# Designing a minibinder against a PadR family regulator

The target is a PadR family transcriptional regulator from Longimicrobium sp.; the chain used may be one domain of it.

Target sequence: MILDDQSYKVYAWSMNIPKLSAKEAEVLRLLIANGEMYGLEMVQRSTMLKRGTVYVTLSRMSDKGYVESRLEDVSLGDGPARRLYQVTGLGVRAFRAMEQAARVFAGGEIVWGY

Starting binder sequence, 82 residues: MIEEVLRAAQKAYEAAKRAGDEESMREFARFMRRVRRGGLNERTLLAFHGAFYAVRDRPEIFSKELAEEFSRVLSELARELQ

Backbone model:
């Protein structure tokens, strides 16, 4: 393999852009736009996310560090506690890196410094 | 690895051509020209990541199988950097 003789650090950063699935990207989009959400809220707001698979996606994203979750405070409402999800700093960076990669492929300029 | 990157991009170009998607045809043609001219560098690798997302987002044109090929080539490139 022949690489540009530029810094390996810059090249390694470029190759660390995660390969987000369409469902992972949609979860990140929703959380960035809306803040904390329940999993079923995400399903309600997106035709891409399905009740049968959204929690598998969230579990995988949690394992990757893109989202984190907590049980809601049941003292504020009725019914059983539900799990609230929020995006992490790593998740935001992954989503923004995807946006930049898409711009560069489409002919846009590289914007360093995410 | 350059040949694997170009092979995936050529398939995407041909899928775009079959679908009449001239914008995608131009994007993949430009990408392939840059890789042939300058090889794999910071810009062309970032563009290849973007190409993966473009293929992922339109399975009706590019297929799920082609998106998986892009993903596999990206994984192989990442391994060679370690």
């Amino acid at each position: 393999m022949i690489l540009d003789d530029q810094s390996y650090k810059v090249y390694a950063w470029s190759m660390n852009i995660p390969k987000l699935s369409a469902k992972e990207a949609e979860v990140l989009r929703l959380l960035i736009a809306n803040g904390e959400m329940y999993g079923l809220e995400m399903v309600q707001r997106s035709t891409m996310l399905k009740r049968g698979t959204v929690y598998v996606t969230l579990s995988r994203m949690s394992d990757k560090g893109y989202v984190e979750s907590r049980l809601e405070d049941v003292s504020l409402g009725d019914g059983p506690a539900r799990r609230l999800y929020q995006v992490t700093g790593l998740g935001v960076r992954a989503f923004r890196a995807m946006e930049q990669a898409a711009r560069v492929f489409a002919g846009g300029e590289i914007v360093w410094g995410y | 690895m350059i040949e694997e990157v170009l092979r995936a991009a050529q398939k995407a170009y041909e899928a775009a051509k079959r679908a009449g998607d001239e914008e995608s045809m131009r994007e993949f043609a430009r990408f392939m020209r840059r890789v042939r001219r300058g090889g794999l560098n910071e810009r062309t690798l970032l563009a290849f990541h973007g190409a993966f997302y473009a293929v992922r987002d339109r399975p009706e044109i590019f297929s799920k199988e082609l998106a998986e090929e892009f993903s596999r080539v990206l994984s192989e490139l990442a391994r060679e950097l370690q």

Every structure and every binding outcome below was computed, and nothing was measured.

## Trial 1: R43V, A47S, Y53W

All three mutations fell on helix 3 of the binder. Arg43 lay against the target's Val104 and Ile110, and its side chain hydrogen-bonded to the backbone of Gly108. Ala47 was a small contact on Val104. Tyr53 sat against Met98 and Ala101 while its side chain hydrogen-bonded to the backbone of Pro18. The changes swapped a long charged residue for a short nonpolar one, added a hydroxyl at 47, and enlarged the aromatic at 53.

Predicted affinity decreased sharply, and the working design remained the starting one. The model no longer settled on a docked arrangement, so there were no new contacts to read. Tryptophan is bulkier than tyrosine and may have been too large for its site, but the three mutations cannot be separated.

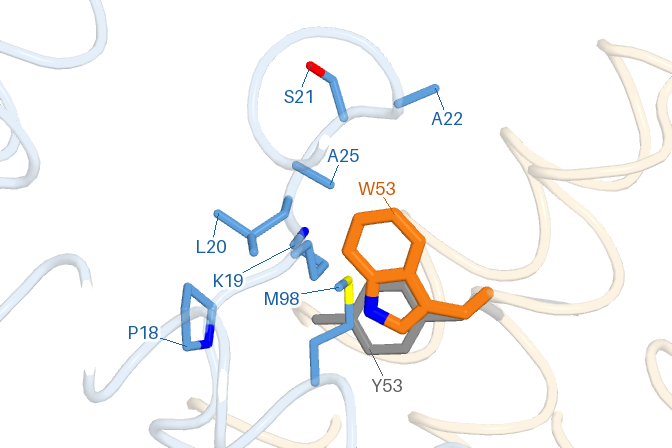
Close-up of Y53W laid onto the earlier design's pose, with the old side chain in gray, the new one in orange and target residues, including Pro18, Lys19 and Met98, in blue. Here and below, any dashes link polar atoms that lie close in one sampled model; the text counts only contacts that most of the models share.

## Trial 2: E42Y, R43Q, H49N

These mutations were also on helix 3. Glu42 made only slight contact with the target's Trp112. Arg43 held the Val104, Gly108 and Ile110 contacts described above, and His49 rested on Ile17 and Ala101. Tyrosine brought an aromatic ring to 42, glutamine removed the charge at 43, and asparagine put a smaller polar group at 49.

The set was predicted to be strongly deleterious, so the working design did not change. Once more the binder had no reliably predicted position on the target. Nothing in the contacts shows which of the three was responsible.

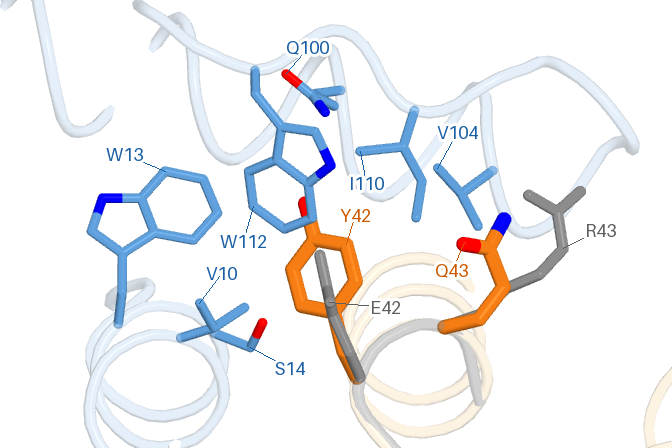
Close-up of E42Y and R43Q laid onto the earlier design's pose, with target residues including Val10, Val104, Ile110 and Trp112.

## Trial 3: N41L, L46M, L74F

Asn41, in the loop before helix 3, had no steady contact with the target. Leu46, on helix 3, was buried against the target's Ala101, Val104 and Ile110. Leu74, on helix 4, lay against Lys19. All three replacements were nonpolar: leucine for a polar loop residue, flexible methionine for leucine, and a larger aromatic at 74.

This variant was expected to be a much weaker binder, and the working design was kept. The predicted docking was lost. Methionine and phenylalanine are both nonpolar, like the leucines they replaced, so a simple loss of greasy character does not account for the result, and the cause stays open.

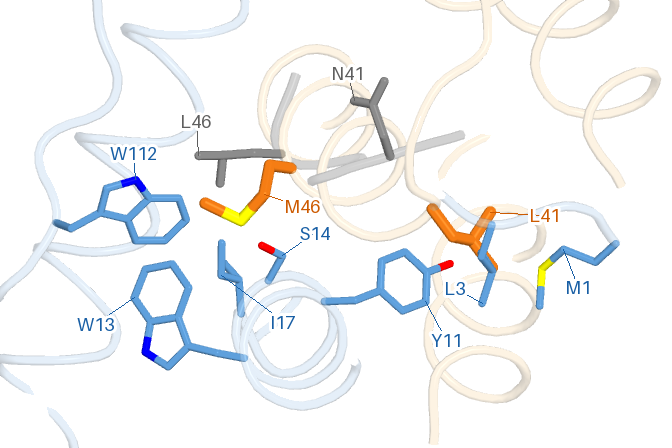
Close-up of L46M and N41L laid onto the earlier design's pose, with target residues including Tyr11, Trp13, Ile17 and Trp112.

## Trial 4: E27W, G50F, E80M

Glu27, on helix 2, lay against the target's Phe105. Gly50, on helix 3, came close to Ala101, Ala102 and Phe105 with little real contact. Glu80, on helix 4, touched nothing steadily. Each mutation replaced a charged or minimal residue with a large nonpolar one.

Predicted affinity decreased by a large margin, leaving the working design as it was. No dependable interface was predicted. A likely reason is crowding at position 50, where glycine has no side chain and phenylalanine has a big one, though E27W and E80M were present too.

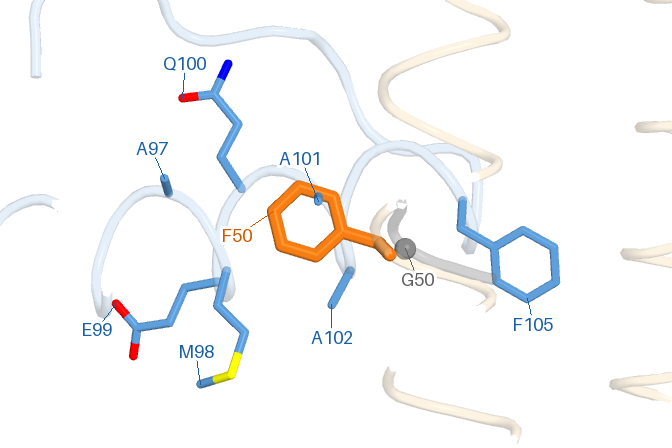
Close-up of G50F laid onto the earlier design's pose, with target residues including Ala101, Ala102 and Phe105.

## Trial 5: Q10E, L40M, S75D

Gln10, on helix 1, and Leu40, in the loop before helix 3, had no steady contact with the target. Ser75, on helix 4, hydrogen-bonded to the target's Lys19. Aspartate at 75 put a negative charge beside that lysine.

The set was predicted to be beneficial, and all three mutations were carried into the working design. Asp75 formed a salt bridge with Lys19, while Glu10 and Met40 still had no steady contact. The pairing of opposite charges at 75 is the likeliest source of the gain, although S75D was not tried alone.

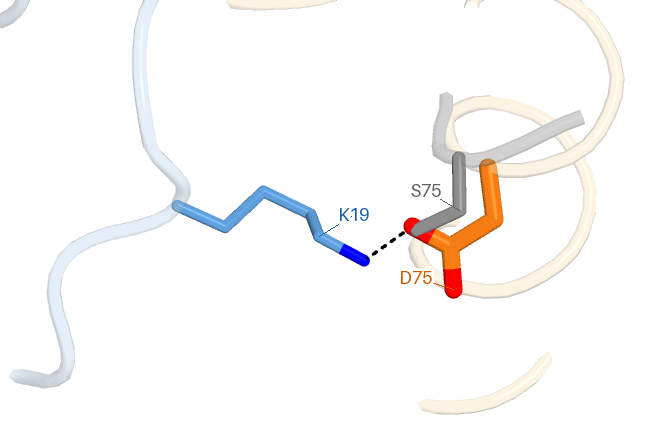
Close-up of S75D beside the target's Lys19.

## Trial 6: R43L, L81I

In the working design, Arg43 touched the target's Val104, hydrogen-bonded through its side chain to the backbone of Gly108, and formed a salt bridge with Glu109. Leu81, near the end of helix 4, lay against Tyr11 and Met15. Leucine at 43 gave up the charge but kept a sizeable nonpolar side chain, and isoleucine at 81 was a change of shape alone.

The pair was predicted to be neutral, so the working design stayed in place. Leu43 now rested on Ile110, and Ile81 had no steady contact. Glu42 also lost its contact with Val10. The new nonpolar contact at 43 may have made up for the lost polar ones.

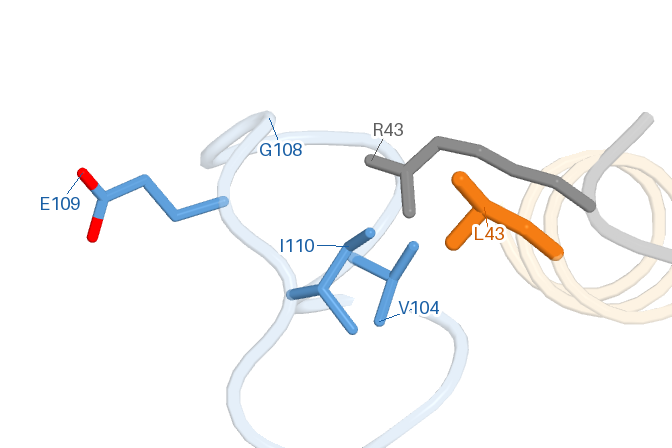
Close-up of R43L, with the target's Val104, Gly108, Glu109 and Ile110.

## Trial 7: R30N, L74K, L77I

Arg30, on helix 2, hydrogen-bonded through its side chain to the backbone of the target's Phe105 and Ala106. On helix 4, Leu74 lay against Lys19 and Leu77 grazed Met15. Asparagine is shorter than arginine and uncharged, while lysine at 74 set a positive charge near the target's own lysine.

The variant was expected to be a weaker binder, and the working design was retained. Asn30 had no steady contact, Lys74 stayed against Lys19, and Ile77 only skimmed Tyr11. Ala47 gained contacts with Val104 and Phe105, but the backbone of Ser71 lost its hydrogen bond to Lys19. The shorter side chain at 30 probably could not replace arginine's hydrogen bonds, though the other mutations may have contributed.

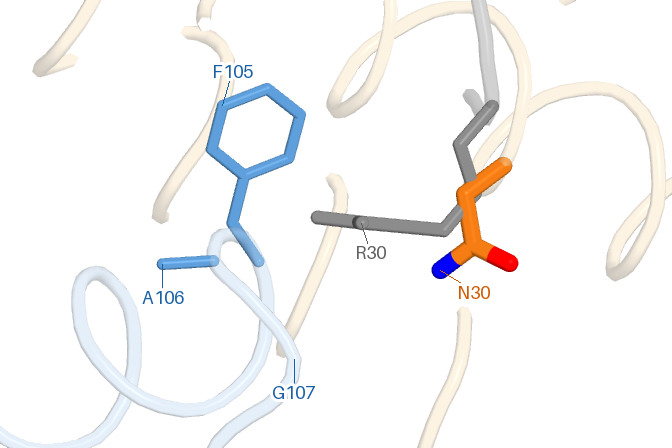
Close-up of R30N, with the target's Phe105, Ala106 and Gly107.

## Trial 8: F28T, G50I

Phe28, on helix 2, lay against the target's Phe105, aromatic against aromatic. Gly50, on helix 3, ran close to Ala101, Ala102 and Phe105. Threonine made position 28 smaller and more polar, and isoleucine gave position 50 a branched side chain.

Predicted affinity decreased greatly, and neither mutation was kept. The binder could not be placed on the target with confidence. Bulk at 50 may again have been the problem, since isoleucine, like phenylalanine before it, needs room that glycine does not, but the loss of Phe28 could equally have mattered.

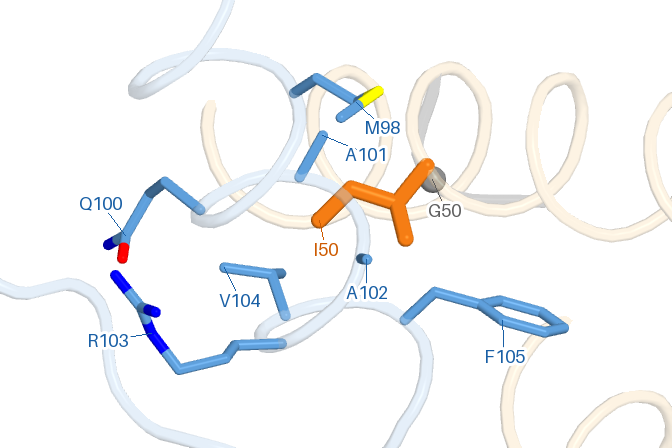
Close-up of G50I laid onto the earlier design's pose, with target residues including Ala101, Ala102 and Phe105.

## Trial 9: Y53F, L74Q

Tyr53 touched the target's Leu20 and Met98, and its side chain hydrogen-bonded to the backbone of Pro18. Leu74 lay against Lys19. Phenylalanine kept the ring at 53 without the hydroxyl, and glutamine made 74 polar but uncharged.

The two mutations together were predicted to be harmless, with no meaningful gain, so the working design was not altered. Phe53 touched Ile17, Lys19 and Met98, having lost the hydrogen bond to Pro18, and Gln74 stayed on Lys19. Ala47 gained contact with Phe105, while Arg30 lost its hydrogen bond there. The retained aromatic ring probably preserved most of what position 53 contributed.

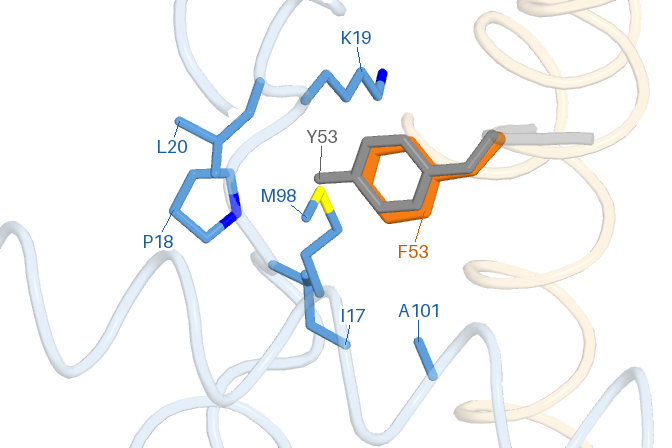
Close-up of Y53F, with target residues including Ile17, Pro18, Lys19 and Met98.

## Trial 10: H49E, A54Y

Both mutations were on helix 3. His49 lay against the target's Ile17, and Ala54 made a small contact with Phe105. Glutamate exchanged an aromatic ring for a negative charge, and tyrosine greatly enlarged the side chain facing Phe105.

The pair was predicted to be helpful, and both entered the working design. Glu49 touched Ala101 as well as Ile17, and Tyr54 lay against Phe105. Nearby, Arg30 gained contact with Ala106, and the side chain of Arg34 formed hydrogen bonds to the backbone of Val104 and Phe105. Tyr53 lost its hydrogen bond to Pro18. The larger aromatic surface at 54 is a plausible reason for the gain, but H49E came with it.

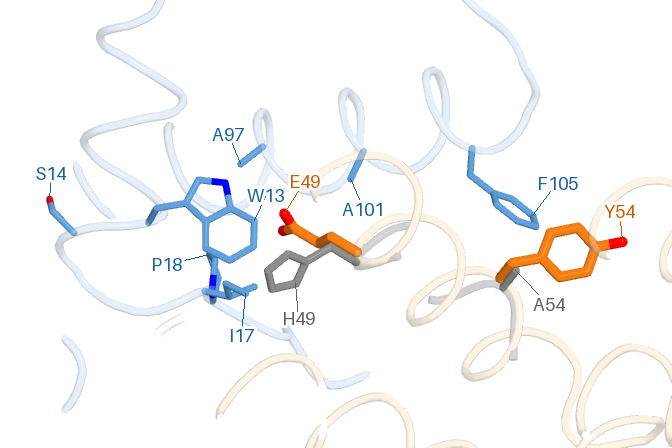
Close-up of H49E and A54Y, with target residues including Ile17, Ala101 and Phe105.

## Trial 11: E27T, L45D, A51D

Glu27 and Ala51, on helices 2 and 3, both lay against the target's Phe105, while Leu45, on helix 3, sat on Trp13. Threonine shortened position 27 and removed its charge. The two aspartates placed new negative charges beside aromatic residues.

This set was predicted to be severely harmful, and the working design was left alone. The computed complex lost its defined interface. Aspartate is poorly suited to nonpolar surroundings, which may explain the loss, but nothing separates the effects of 45, 51 and 27.

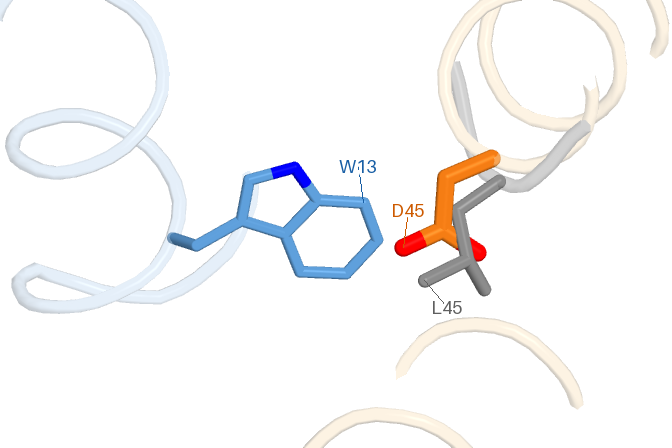
Close-up of L45D laid onto the earlier design's pose, beside the target's Trp13.

## Trial 12: R30Y, R56F

Arg30 touched the target's Ala106 and hydrogen-bonded through its side chain to the backbone of Phe105 and Ala106. Arg56, on helix 3, lay against Ser21 and Ala22, with side-chain hydrogen bonds to the backbone of Leu20 and Ser21. Both mutations replaced a long, charged side chain with an aromatic one.

The variant was expected to be a far weaker binder, so both arginines stayed. No trustworthy docking was predicted. Phenylalanine cannot form side-chain hydrogen bonds, so the loss of those from Arg56 is one likely factor, with R30Y a possible second.

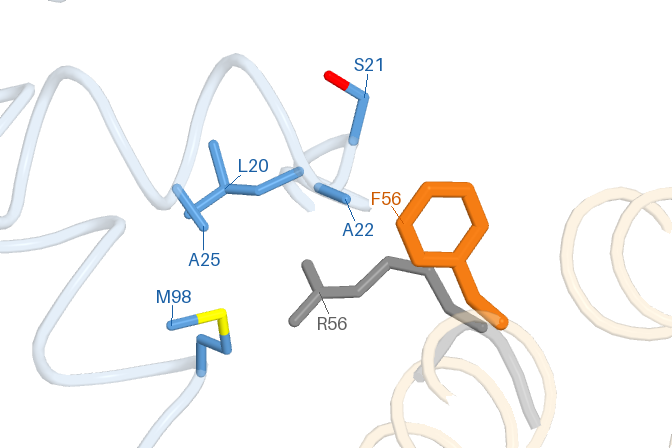
Close-up of R56F laid onto the earlier design's pose, with target residues including Leu20, Ser21 and Ala22.

## Trial 13: F52D, Y54L, S71Q

Phe52, on helix 3, lay against the target's Lys19, and Tyr54 against Phe105. Ser71, on helix 4, hydrogen-bonded to Lys19. The mutations put a negative charge near the lysine, removed the aromatic ring at 54, and lengthened the polar side chain at 71.

Predicted affinity decreased heavily, and the working design carried on unchanged. Here the model did give an interface, but the binder had shifted. Asp52 still touched Lys19 and Leu54 still touched Phe105, while Gln71 was left with only a marginal contact. Arg34 lost its hydrogen bonds to Val104 and Phe105, and new contacts from Arg43, Leu45 and Ala47 did not compensate. The lost polar contacts may underlie the drop; which mutation caused the shift is unclear.

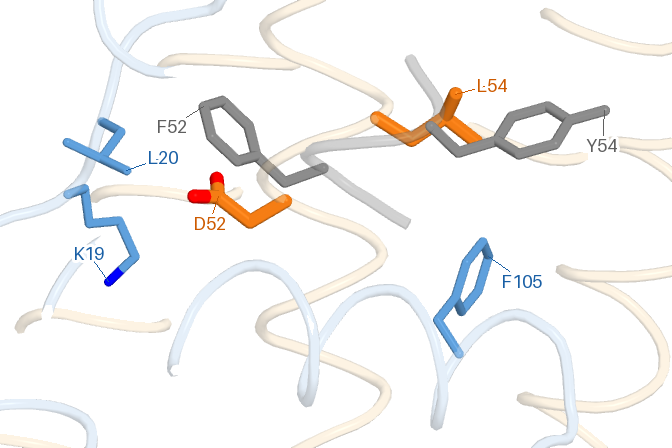
Close-up of F52D and Y54L, with the target's Lys19, Leu20 and Phe105.

## Trial 14: R37S, E49H, L77W

Arg37, on helix 2, and Leu77, on helix 4, had no steady contact with the target. Glu49 lay against Ile17 and Ala101. Histidine at 49 restored the starting residue, serine shortened 37, and tryptophan enlarged 77.

Predicted affinity was essentially unchanged, and the working design held its place. His49 kept both contacts and gained a side-chain hydrogen bond to the backbone of Pro18. Tyr53 also gained a hydrogen bond there but lost one to Lys19 and its contact with Ala101. Arg56 lost contact with Ala22, and positions 37 and 77 remained without steady contacts. The gains and losses may simply have balanced.

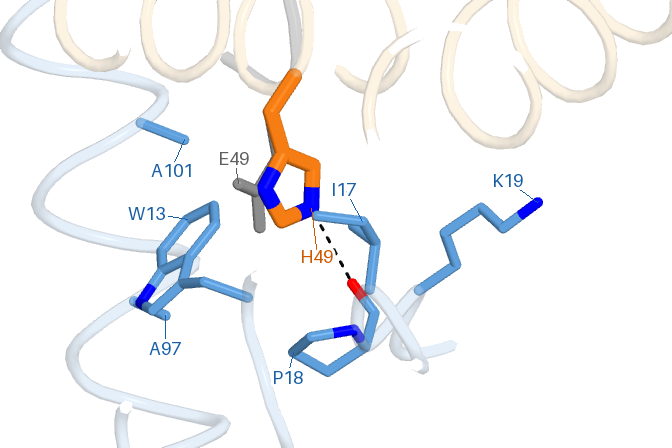
Close-up of E49H, with target residues including Ile17, Pro18, Lys19 and Ala101.

## Trial 15: F28V, Y53D, D75P

Phe28 lay against the target's Phe105. Tyr53 now touched Lys19, Leu20, Met98 and Ala101, with side-chain hydrogen bonds to the backbone of Lys19 and Leu20. Asp75 held its salt bridge with Lys19. The mutations shrank the first residue, replaced the second's ring with a small charged group, and put an uncharged proline at the third.

The set was predicted to be profoundly deleterious, and none of it was adopted. The docked arrangement was lost. Aspartate is too small to cover what tyrosine covered, a probable contributor, but all three sites had been in contact and the blame cannot be divided.

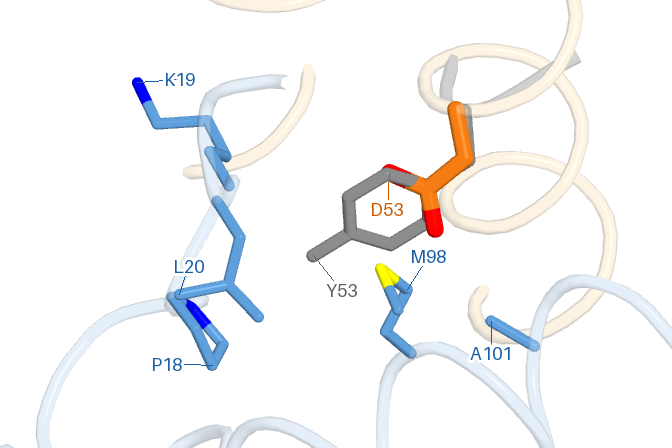
Close-up of Y53D laid onto the earlier design's pose, with the target's Pro18, Lys19, Leu20, Met98 and Ala101.

## Trial 16: D21S, M40L, E42R

Asp21 and Met40, both in loops, and Glu42, on helix 3, had no steady contact with the target. Serine removed a charge at 21, leucine returned 40 to its starting identity, and arginine reversed the charge at 42.

The variant was expected to be a stronger binder, and all three mutations joined the working design. Arg42 now lay against the target's Tyr8, while Ser21 and Leu40 made no steady contact. Arginine's length and positive charge suit it to resting against an aromatic ring, so E42R is the likeliest contributor, though it was not isolated.

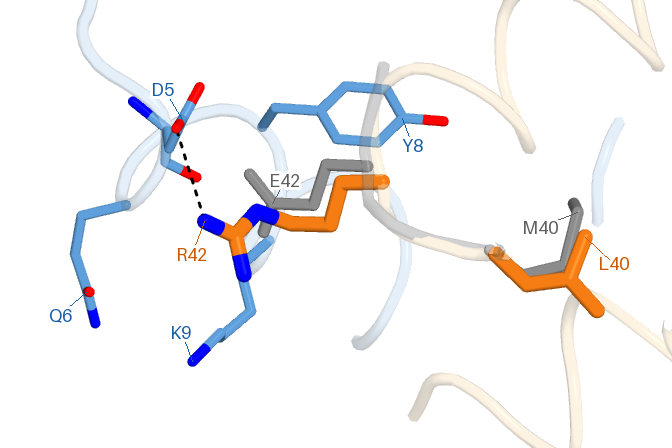
Close-up of E42R and M40L, with the target's Asp5, Gln6, Tyr8 and Lys9.

## Trial 17: R34K, Y53H

Arg34, on helix 2, hydrogen-bonded through its side chain to the backbone of the target's Val104 and Phe105. Tyr53 kept the contacts and hydrogen bonds described in trial 15. Lysine preserved the positive charge at 34, and histidine put a smaller, more polar ring at 53.

Predicted affinity decreased drastically, and the working design was not changed. The binder shifted on the target. Lys34 had no steady contact, and His53 kept Lys19, Leu20 and Met98 but lost Ala101 and both hydrogen bonds. Arg30 lost its contact with Ala106 and its hydrogen bond there. At 34, positive charge alone was apparently not enough, though Y53H may share the blame.

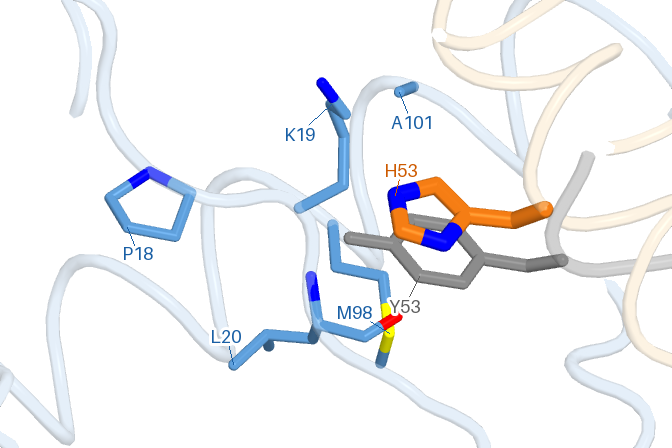
Close-up of Y53H, with the target's Pro18, Lys19, Leu20, Met98 and Ala101.

## The final design

The best design was the one reached in trial 16. It differs from the start by Q10E, D21S, E42R, H49E, A54Y and S75D, and is expected to be a much stronger binder than the starting design.

Final binder sequence: MIEEVLRAAEKAYEAAKRAGSEESMREFARFMRRVRRGGLNRRTLLAFEGAFYYVRDRPEIFSKELAEEFSRVLDELARELQ

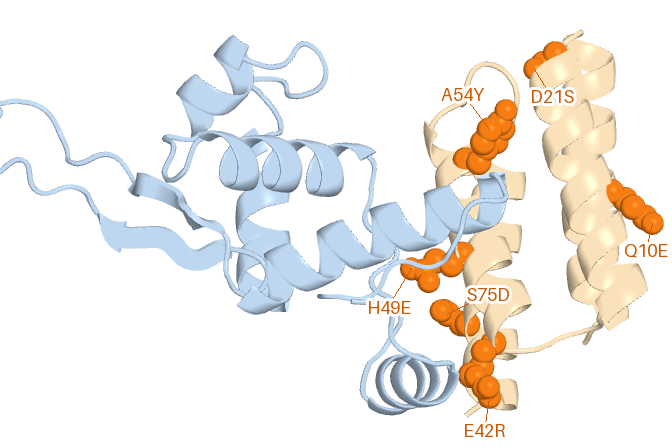
The whole final complex, with the target in pale blue, the binder in pale orange, and the side chains that differ from the start as orange spheres.

## What this target wants from a binder

The predictions favor a nonpolar, largely aromatic surface around the target's Phe105. Phe28, Phe31, Ala51 and Tyr54 supply it, with Glu27 also in contact. Both smaller replacements for Phe28 came in sets with large losses, as did aspartate at 51. Phe31 was never tested.

Beside that patch, the predictions favor arginine at 30 and 34, whose side chains hydrogen-bond to the backbone of residues 104 to 106. Asparagine and tyrosine at 30, and lysine at 34, all appeared in weaker variants. Arg56 plays a similar role at Leu20, and its one replacement, phenylalanine, came in a failed set.

Lys19 favors a negative charge at 75 and a small hydroxyl residue at 71. A negative charge is not welcome everywhere near it: aspartate at 52, in place of phenylalanine, came with a large loss. Position 74 seems to accept leucine or glutamine.

Position 53 favors a tyrosine-sized aromatic. Phenylalanine was tolerated, while tryptophan, histidine and aspartate all came in sets that lost heavily. Gly50 is best left without a side chain, since both bulky replacements accompanied large losses. Leu46 should probably stay as well, as even methionine came in a failed set.

Other positions look more forgiving or remain unsettled. Arginine at 42 is favored for its contact with Tyr8. Glutamate and histidine at 49 appear nearly interchangeable, so the gain in trial 10 may owe more to Tyr54. Leucine can stand in for Arg43, yet valine and glutamine there came in failed sets. Positions 10, 21 and 40 never made steady contact, and their share in any gain is unknown. Most mutations were tested in company, so these preferences are best checked one at a time.